# Editing a helical minibinder against the UPF0311 protein FNB15_08555

The starting design was a 66-residue minibinder that laid its second and third helices against the bacterial UPF0311 protein FNB15_08555. Every structure and outcome here was predicted by computer, with nothing measured in the lab.

Target: MLTPVFELAVEVGVPQSVGRDAAGERRCVPITGGAVTGKLSGVVLAGGADWQVLRPDGLADLDARYMLKLDADSPGGAAQVEVWSRGLRIGPAEVMAKLARGERVDPSSYYMRTAMRFETAAPDLQWLVQRLHVGFGERTPDQVRLKVYSVD

Starting binder: GTEELIRQAQALLERPALTPTMRIQINRLIQFLRNAKGTEEEPFAQEVARLSIAFLAEILDRAEAQ

Predicted complex (target, then binder):
């Protein structure tokens, strides 16, 4: 059973690309901030990144690492939580081209899913640490939005 | 199918770098697959499991290479 836990609105900056070759385009997308809402509340800290490979077949291989700082009144109190997220984004070529141009598209028109892992020493968040999670994602020009579910 | 994904998850339980946290996570994933088998949710559970198994295998590969 997938249980809804929280949502992330991850603010992202300009992709920094090493260029395209036969294996695709390798790039780093800086994470500049964001919000955590739901069963947890807080902010996404700047300084993380999503290390991506845009494959020639159109699949985006996603590898993000960043930190959350929870609000004092969140479960966990003002704890910090490390996020490691591995996933993929793929869809019809015309839809992916719209995303590449910075156009907003309906998230149901493509597939974006991440496996997510969380680490923290906060004693009352060990349920978060001990569960696998899945993010249902949407890419907009300036955000990655994730609905996060726990695998129970 | 589902039985193959269960076998793949079970194989991760034998990995030398396995942590107690990963053991809990993998056992939950196996139960998630078993509960979905034969239901309308089976394809979705398989999707979740493929992503999760690949991620855990990568973590274990990195840890074992050190």
């Amino acid at each position: 059973m997938l249980t809804p836990v929280f949502e992330l609105a991850v603010e992202v900056g300009v992709p920094q690309s090493v260029g395209r070759d036969a294996a695709g385009e390798r790039r780093c997308v800086p994470i500049t901030g964001g919000a955590v809402t739901g069963k947890l509340s807080g902010v996404v800290l700047a300084g993380g990144a999503d290390w991506q490979v845009l494959r020639p077949d159109g699949l985006a291989d996603l590898d993000a690492r960043y930190m959350l700082k929870l609000d004092a009144d969140s479960p966990g109190g003002a704890a910090q939580v490390e996020v490691w997220s591995r996933g993929l984004r793929i869809g019809p070529a015309e839809v992916m081209a719209k995303l590449a141009r910075g156009e907003r598209v309906d998230p149901s028109s493509y597939y974006m899913r991440t496996a997510m892992r969380f680490e923290t020493a906060a004693p009352d968040l060990q349920w978060l640490v001990q569960r696998l999670h899945v993010g249902f994602g949407e890419r907009t020009p300036d955000q990655v939005r994730l609905k996060v579910y726990s695998v129970d | 199918g589902t039985e193959e994904l269960i076998r793949q998850a079970q194989a991760l339980l034998e990995r030398p770098a396995l942590t107690p946290t990963m053991r809990i996570q993998i056992n939950r994933l196996i139960q998630f697959l078993r509960n979905a088998k034969g239901t309308e949710e089976e394809p979705f559970a398989q999707e979740v499991a493929r992503l999760s198994i690949a991620f855990l295998a990568e973590i274990l590969d990195r840890a074992e290479a050190q």

Helix 2 ran along target V129 to L132 and reached the target's chain ends. Helix 3 crossed the strands, from target L2 and F136, over A115, to W84, R86 and R117. This design was the first baseline, the best so far against which a mutant was compared.

## 1. T21M and R28W

In helix 2, T21 touched target V129, and R28 lay against the like-charged target R131. The mutant's predicted grip loosened sharply. It could not be placed reliably on the target. Either larger side chain may have crowded this stretch.

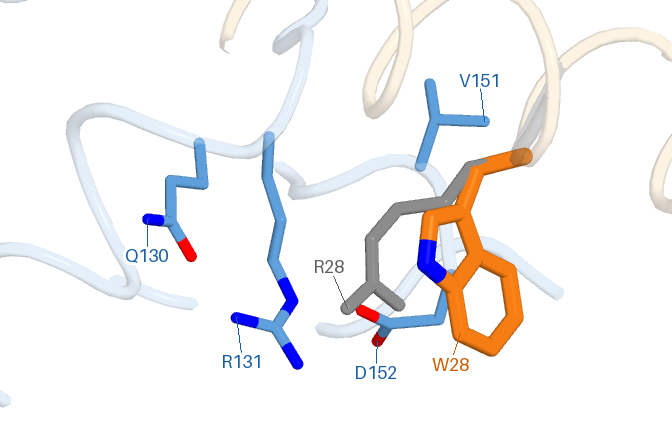
R28W laid onto the baseline pose, with the old side chain gray, the new one orange, and target Q130, R131, V151 and D152 blue. Here and below, any dashes link polar atoms that lie close in one sampled model; the text goes by what most predictions agree on, which may be fewer bonds.

## 2. I24K and Q25M

Binder I24 touched target Q130, while Q25 lay along target Q130 to L132 and hydrogen-bonded to the V129 backbone. The binder was now predicted to bind less readily. M25 kept the packing but lost the hydrogen bond, and K24 only grazed Q130. Binder T21 and L29 also lost contacts, and a new bond from R28 to the target's Q130 backbone apparently could not compensate.

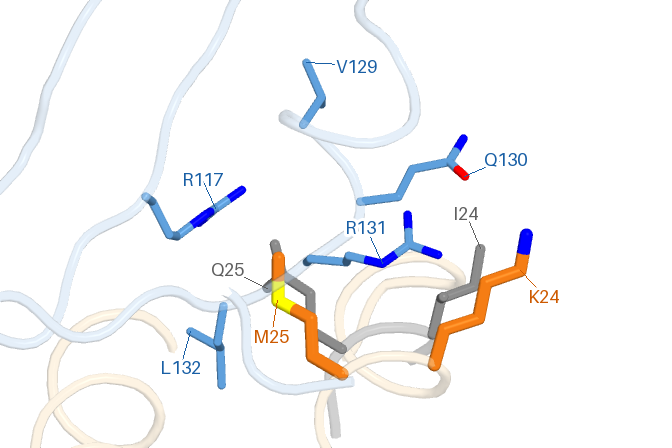
I24K and Q25M beside target V129, Q130, R131 and L132.

## 3. F55I

In helix 3, F55 covered target W84, R86, A115, M116 and R117. Carrying isoleucine, the modelled complex appeared far less stable than the baseline. No dependable arrangement emerged. A short, branched side chain probably could not replace a flat ring across so broad a patch.

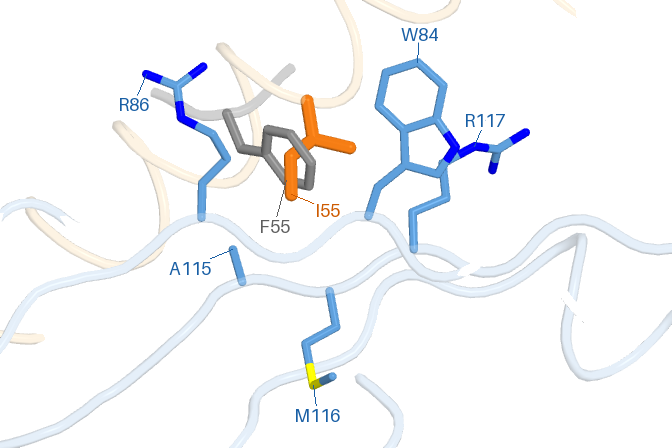
F55I with target W84, R86, A115, M116 and R117.

## 4. F55Y

This edit added a hydroxyl to the same ring, amid target W84, R86 and R117. The computed grip loosened. Y55 kept the ring's neighbours and hydrogen-bonded to the W84 backbone, so the contacts do not explain the loss. In this arrangement, taking the hydroxyl out of water may have cost more than the bond returned.

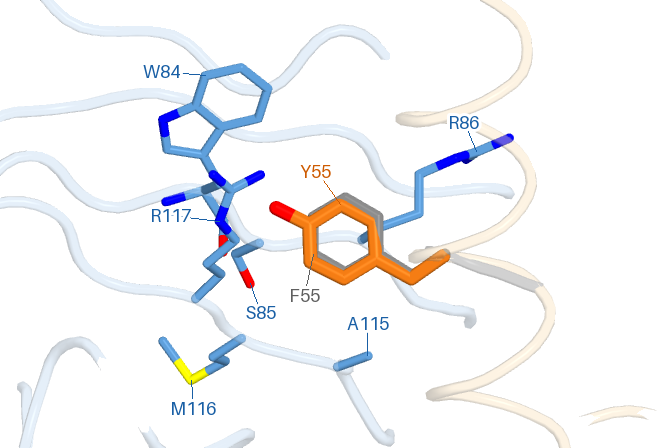
F55Y with target W84, S85, R86 and R117.

## 5. R28K and L51I

Binder R28 adjoined target R131, and L51, in helix 3, rested on target R113 and A115. The mutant was expected to bind far less readily. Its position was uncertain. Charge and hydrophobicity were conserved, which suggests that shape or reach mattered at one site or both.

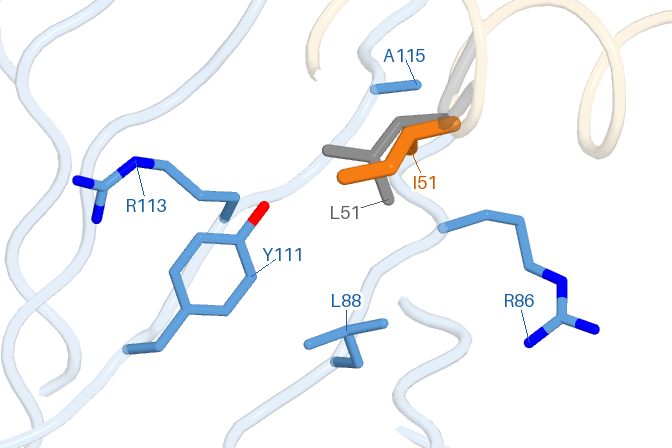
L51I laid onto the baseline pose near target Y111, R113 and A115.

## 6. F44V and L51K

Early in helix 3, F44 met target L2 and F136, while L51 covered target R113 and A115. The predicted complex appeared much less stable than the baseline. Its contacts could not be trusted, but valine would cover less hydrophobic surface, and lysine would bring positive charge near R113.

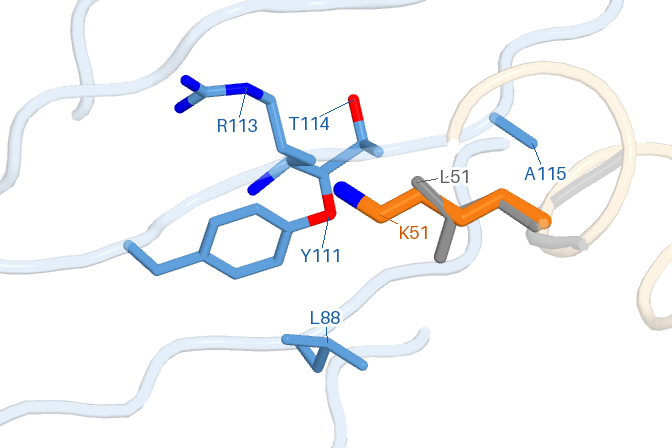
L51K overlaid on the baseline pose beside target Y111, R113 and A115.

## 7. F44Q and S52D

Binder F44 lay on target L2 and F136, and S52 just brushed target A115 and L132. The modelled grip slackened greatly. No clear binding mode remained. A carboxylate beside those nonpolar residues seems unfavorable, although its effect cannot be separated from losing the ring.

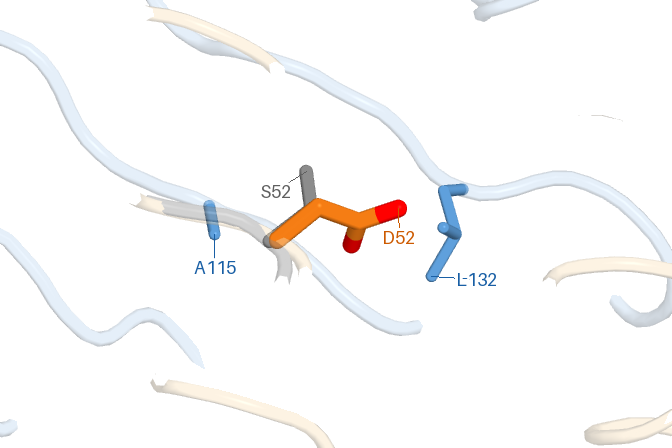
S52D laid onto the baseline pose beside target A115 and L132.

## 8. Q25Y and V48L

Binder Q25 bonded to the target's V129 backbone, and V48 sat on target V134. The binder was predicted to engage much less readily. Its placement was unresolved. Tyrosine may have broken the backbone bond, or either larger residue may have lacked room.

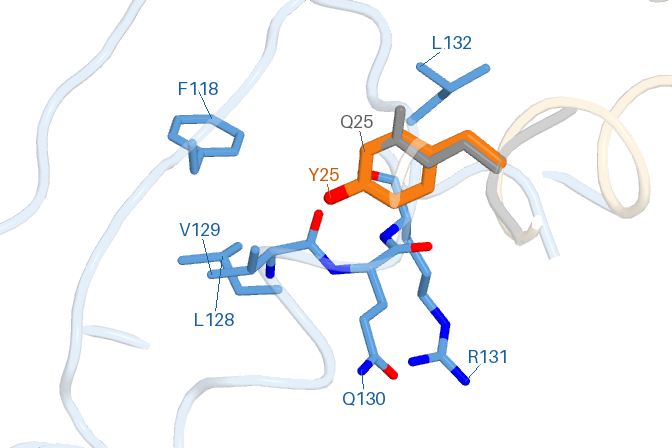
Q25Y overlaid on the baseline pose near target V129 to L132.

## 9. F32I

From helix 2, F32 touched both ends of the target chain, at M1, L2 and V151. With this edit, the computed complex looked far less stable than the baseline. I32 kept M1 and V151 but traded L2 for target D152, and binder L29 lost target L132. The ring's breadth probably helped seat the helix.

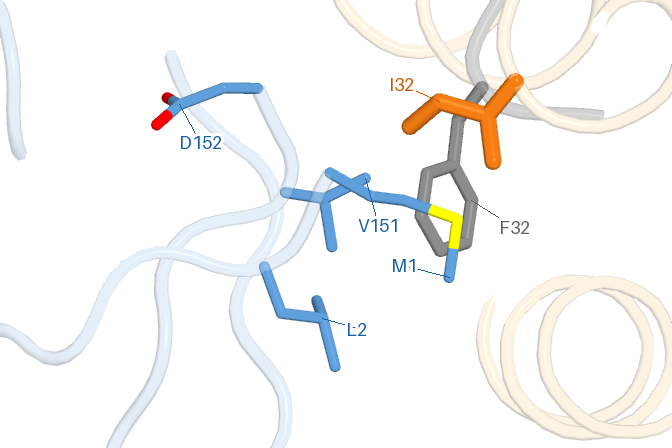
F32I with target M1, L2, V151 and D152.

## 10. R28V and I59K

Binder R28 flanked target R131, and I59, late in helix 3, leaned on target W84 and R117. The predicted grip weakened severely. There was no trustworthy pose to inspect. Lysine may have been repelled by R117, or valine may have fallen short of R131.

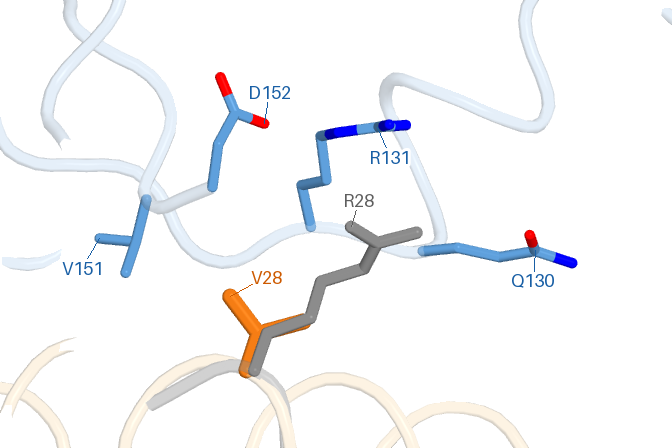
R28V laid onto the baseline pose near target Q130, R131 and D152.

## 11. F55Y and L56F

Binder F55 occupied the patch around target W84 and R117, and L56 touched target L132. The mutant was expected to bind far less readily. It found no convincing seat. Since F55Y alone had cost less, the bulk of F56 probably added to the damage.

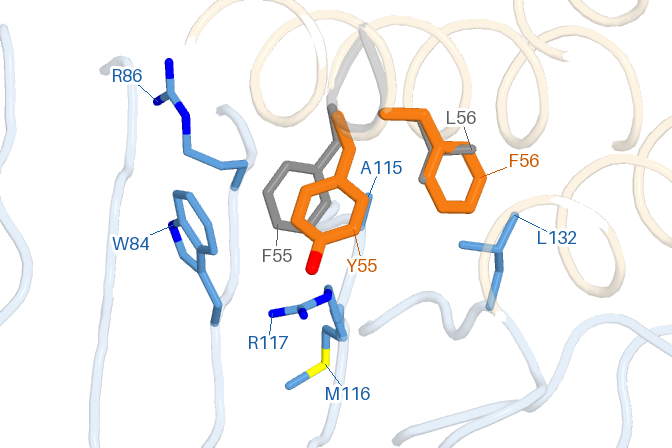
F55Y and L56F overlaid on the baseline pose with target W84, R86, R117 and L132.

## 12. Q10E and I59T

In helix 1, Q10 made no lasting target contact, while I59 lay against target W84 and R117. Carrying both edits, the modelled complex appeared more stable, and it became the baseline. E10 stayed clear, T59 only skimmed W84 and R117, and binder V48 gained target L2. The contacts offer little explanation, though a smaller residue at 59 may have let helix 3 settle.

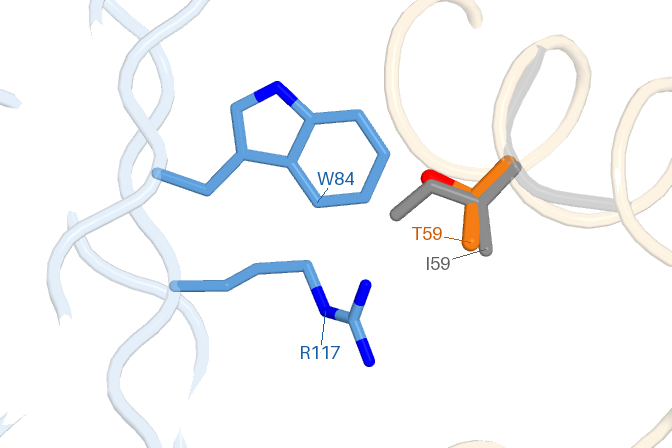
I59T beside target W84 and R117.

## 13. S52L

In the new baseline, S52 of helix 3 scarcely reached target A115, L132 and V134. The predicted grip tightened, and the edit was kept. L52 nestled against all three, probably filling a hydrophobic hollow that serine had left open. Binder L51 gained contact with target T114 and A115, although L29 and V48 lost target L132 and V134, respectively.

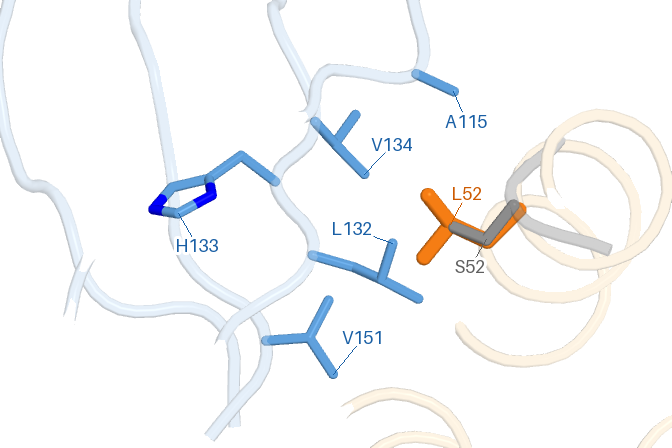
S52L among target A115, L132 and V134.

## 14. F55N and E58R

Binder F55 still covered its patch around target W84, and E58 formed a salt bridge with target R86. The binder was now predicted to bind much less readily. Its orientation was undetermined. Losing the ring and setting arginine against R86 were both plausible causes.

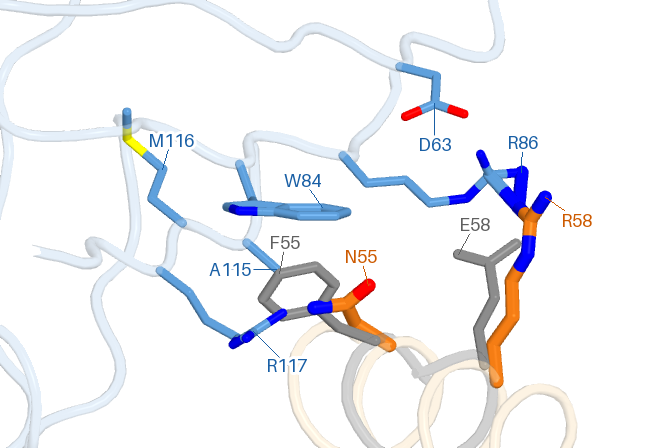
F55N and E58R with target D63, W84, R86 and R117.

## 15. F44E and F55Y

Binder F44 touched target L2 and F136, and F55 spanned target W84, R86 and A115 to R117. With this pair, the computed complex appeared more stable, and both edits joined the baseline. E44 kept only L2. Y55 left W84 and M116 and hydrogen-bonded to R117. Binder L29 regained target L132, and V48 regained target V134 as L52 lost it.

Tyrosine had been unfavorable in mutant 4, where its bonding partner differed. E44 or the edits retained since then may have allowed a better seating, but neither new edit can be credited alone.

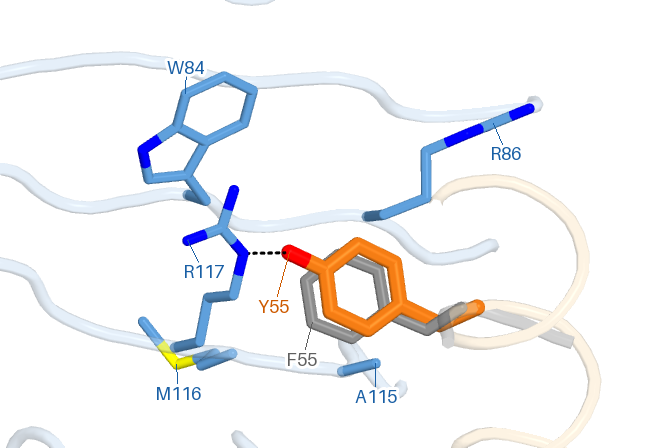
F55Y with target W84, R86, A115 and R117.

## 16. L29Y and L51Y

Binder L29 touched target L132, and L51 lay along target R113 to A115. The modelled grip loosened drastically. No reliable interface formed, perhaps because one or both leucine sites were too tight for tyrosine.

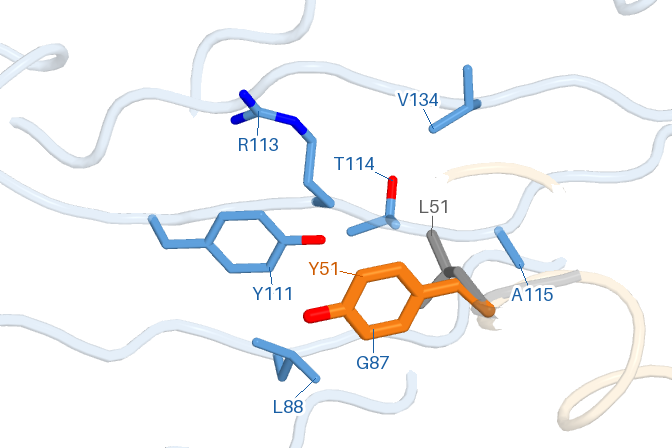
L51Y laid onto the baseline pose near target Y111, R113, T114 and A115.

## 17. R28M and E44D

Binder R28 lay beside target R131, and E44 reached target L2. The mutant was predicted to bind less readily. M28 still touched R131, but D44 made no steady contact, and binder L29 lost target L132. Any relief of charge repulsion was apparently outweighed, possibly by aspartate's shorter reach.

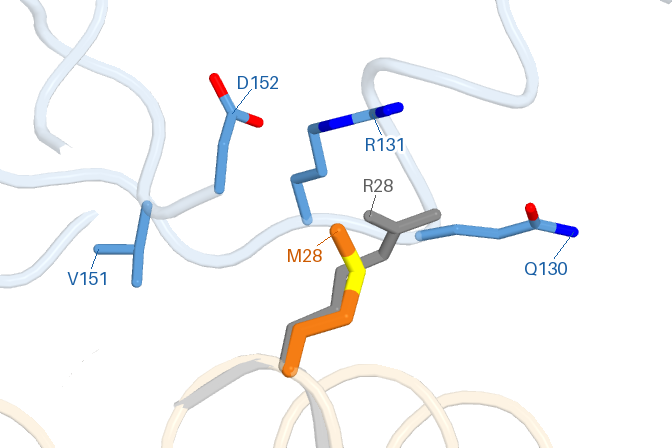
R28M near target Q130, R131, V151 and D152.

## The final design and what the target wants

The best design was mutant 15, carrying Q10E, F44E, S52L, F55Y and I59T. Its predicted binding was far better than the start's, and its interface was modelled with confidence.

Final binder: GTEELIRQAEALLERPALTPTMRIQINRLIQFLRNAKGTEEEPEAQEVARLLIAYLAETLDRAEAQ

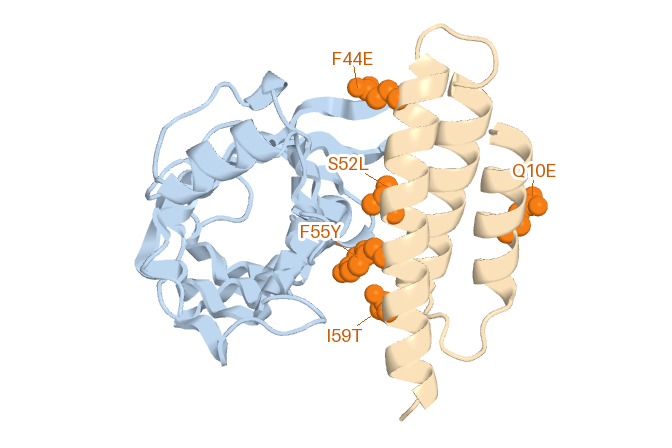
The final complex, with the target pale blue, the binder pale orange and the side chains changed from the start as orange spheres.

The predictions favored a close-fitting aliphatic centre, with binder V48, L51, L52 and L56 over target A115, L132 and V134. Leucine at 52 was the only gain isolated to one edit. They also favored rings on either side: phenylalanine at 32 against the target's chain ends, and an aromatic at 55, where tyrosine featured in a gain only alongside other edits. Position 44 could do without its ring in the final setting.

Around this centre, the best model kept binder Q25 bonded to the target's V129 backbone, and binder E47 and E58 paired with target R113 and R86. The predictions argued against shrinking the rings at 32 and 55. Less certainly, since these edits came in pairs, they disfavored replacing Q25 or R28, adding bulk at 29, 48, 51 or 56, putting an acid at 52, and placing positive charge at 51, 58 or 59, opposite the target's arginines.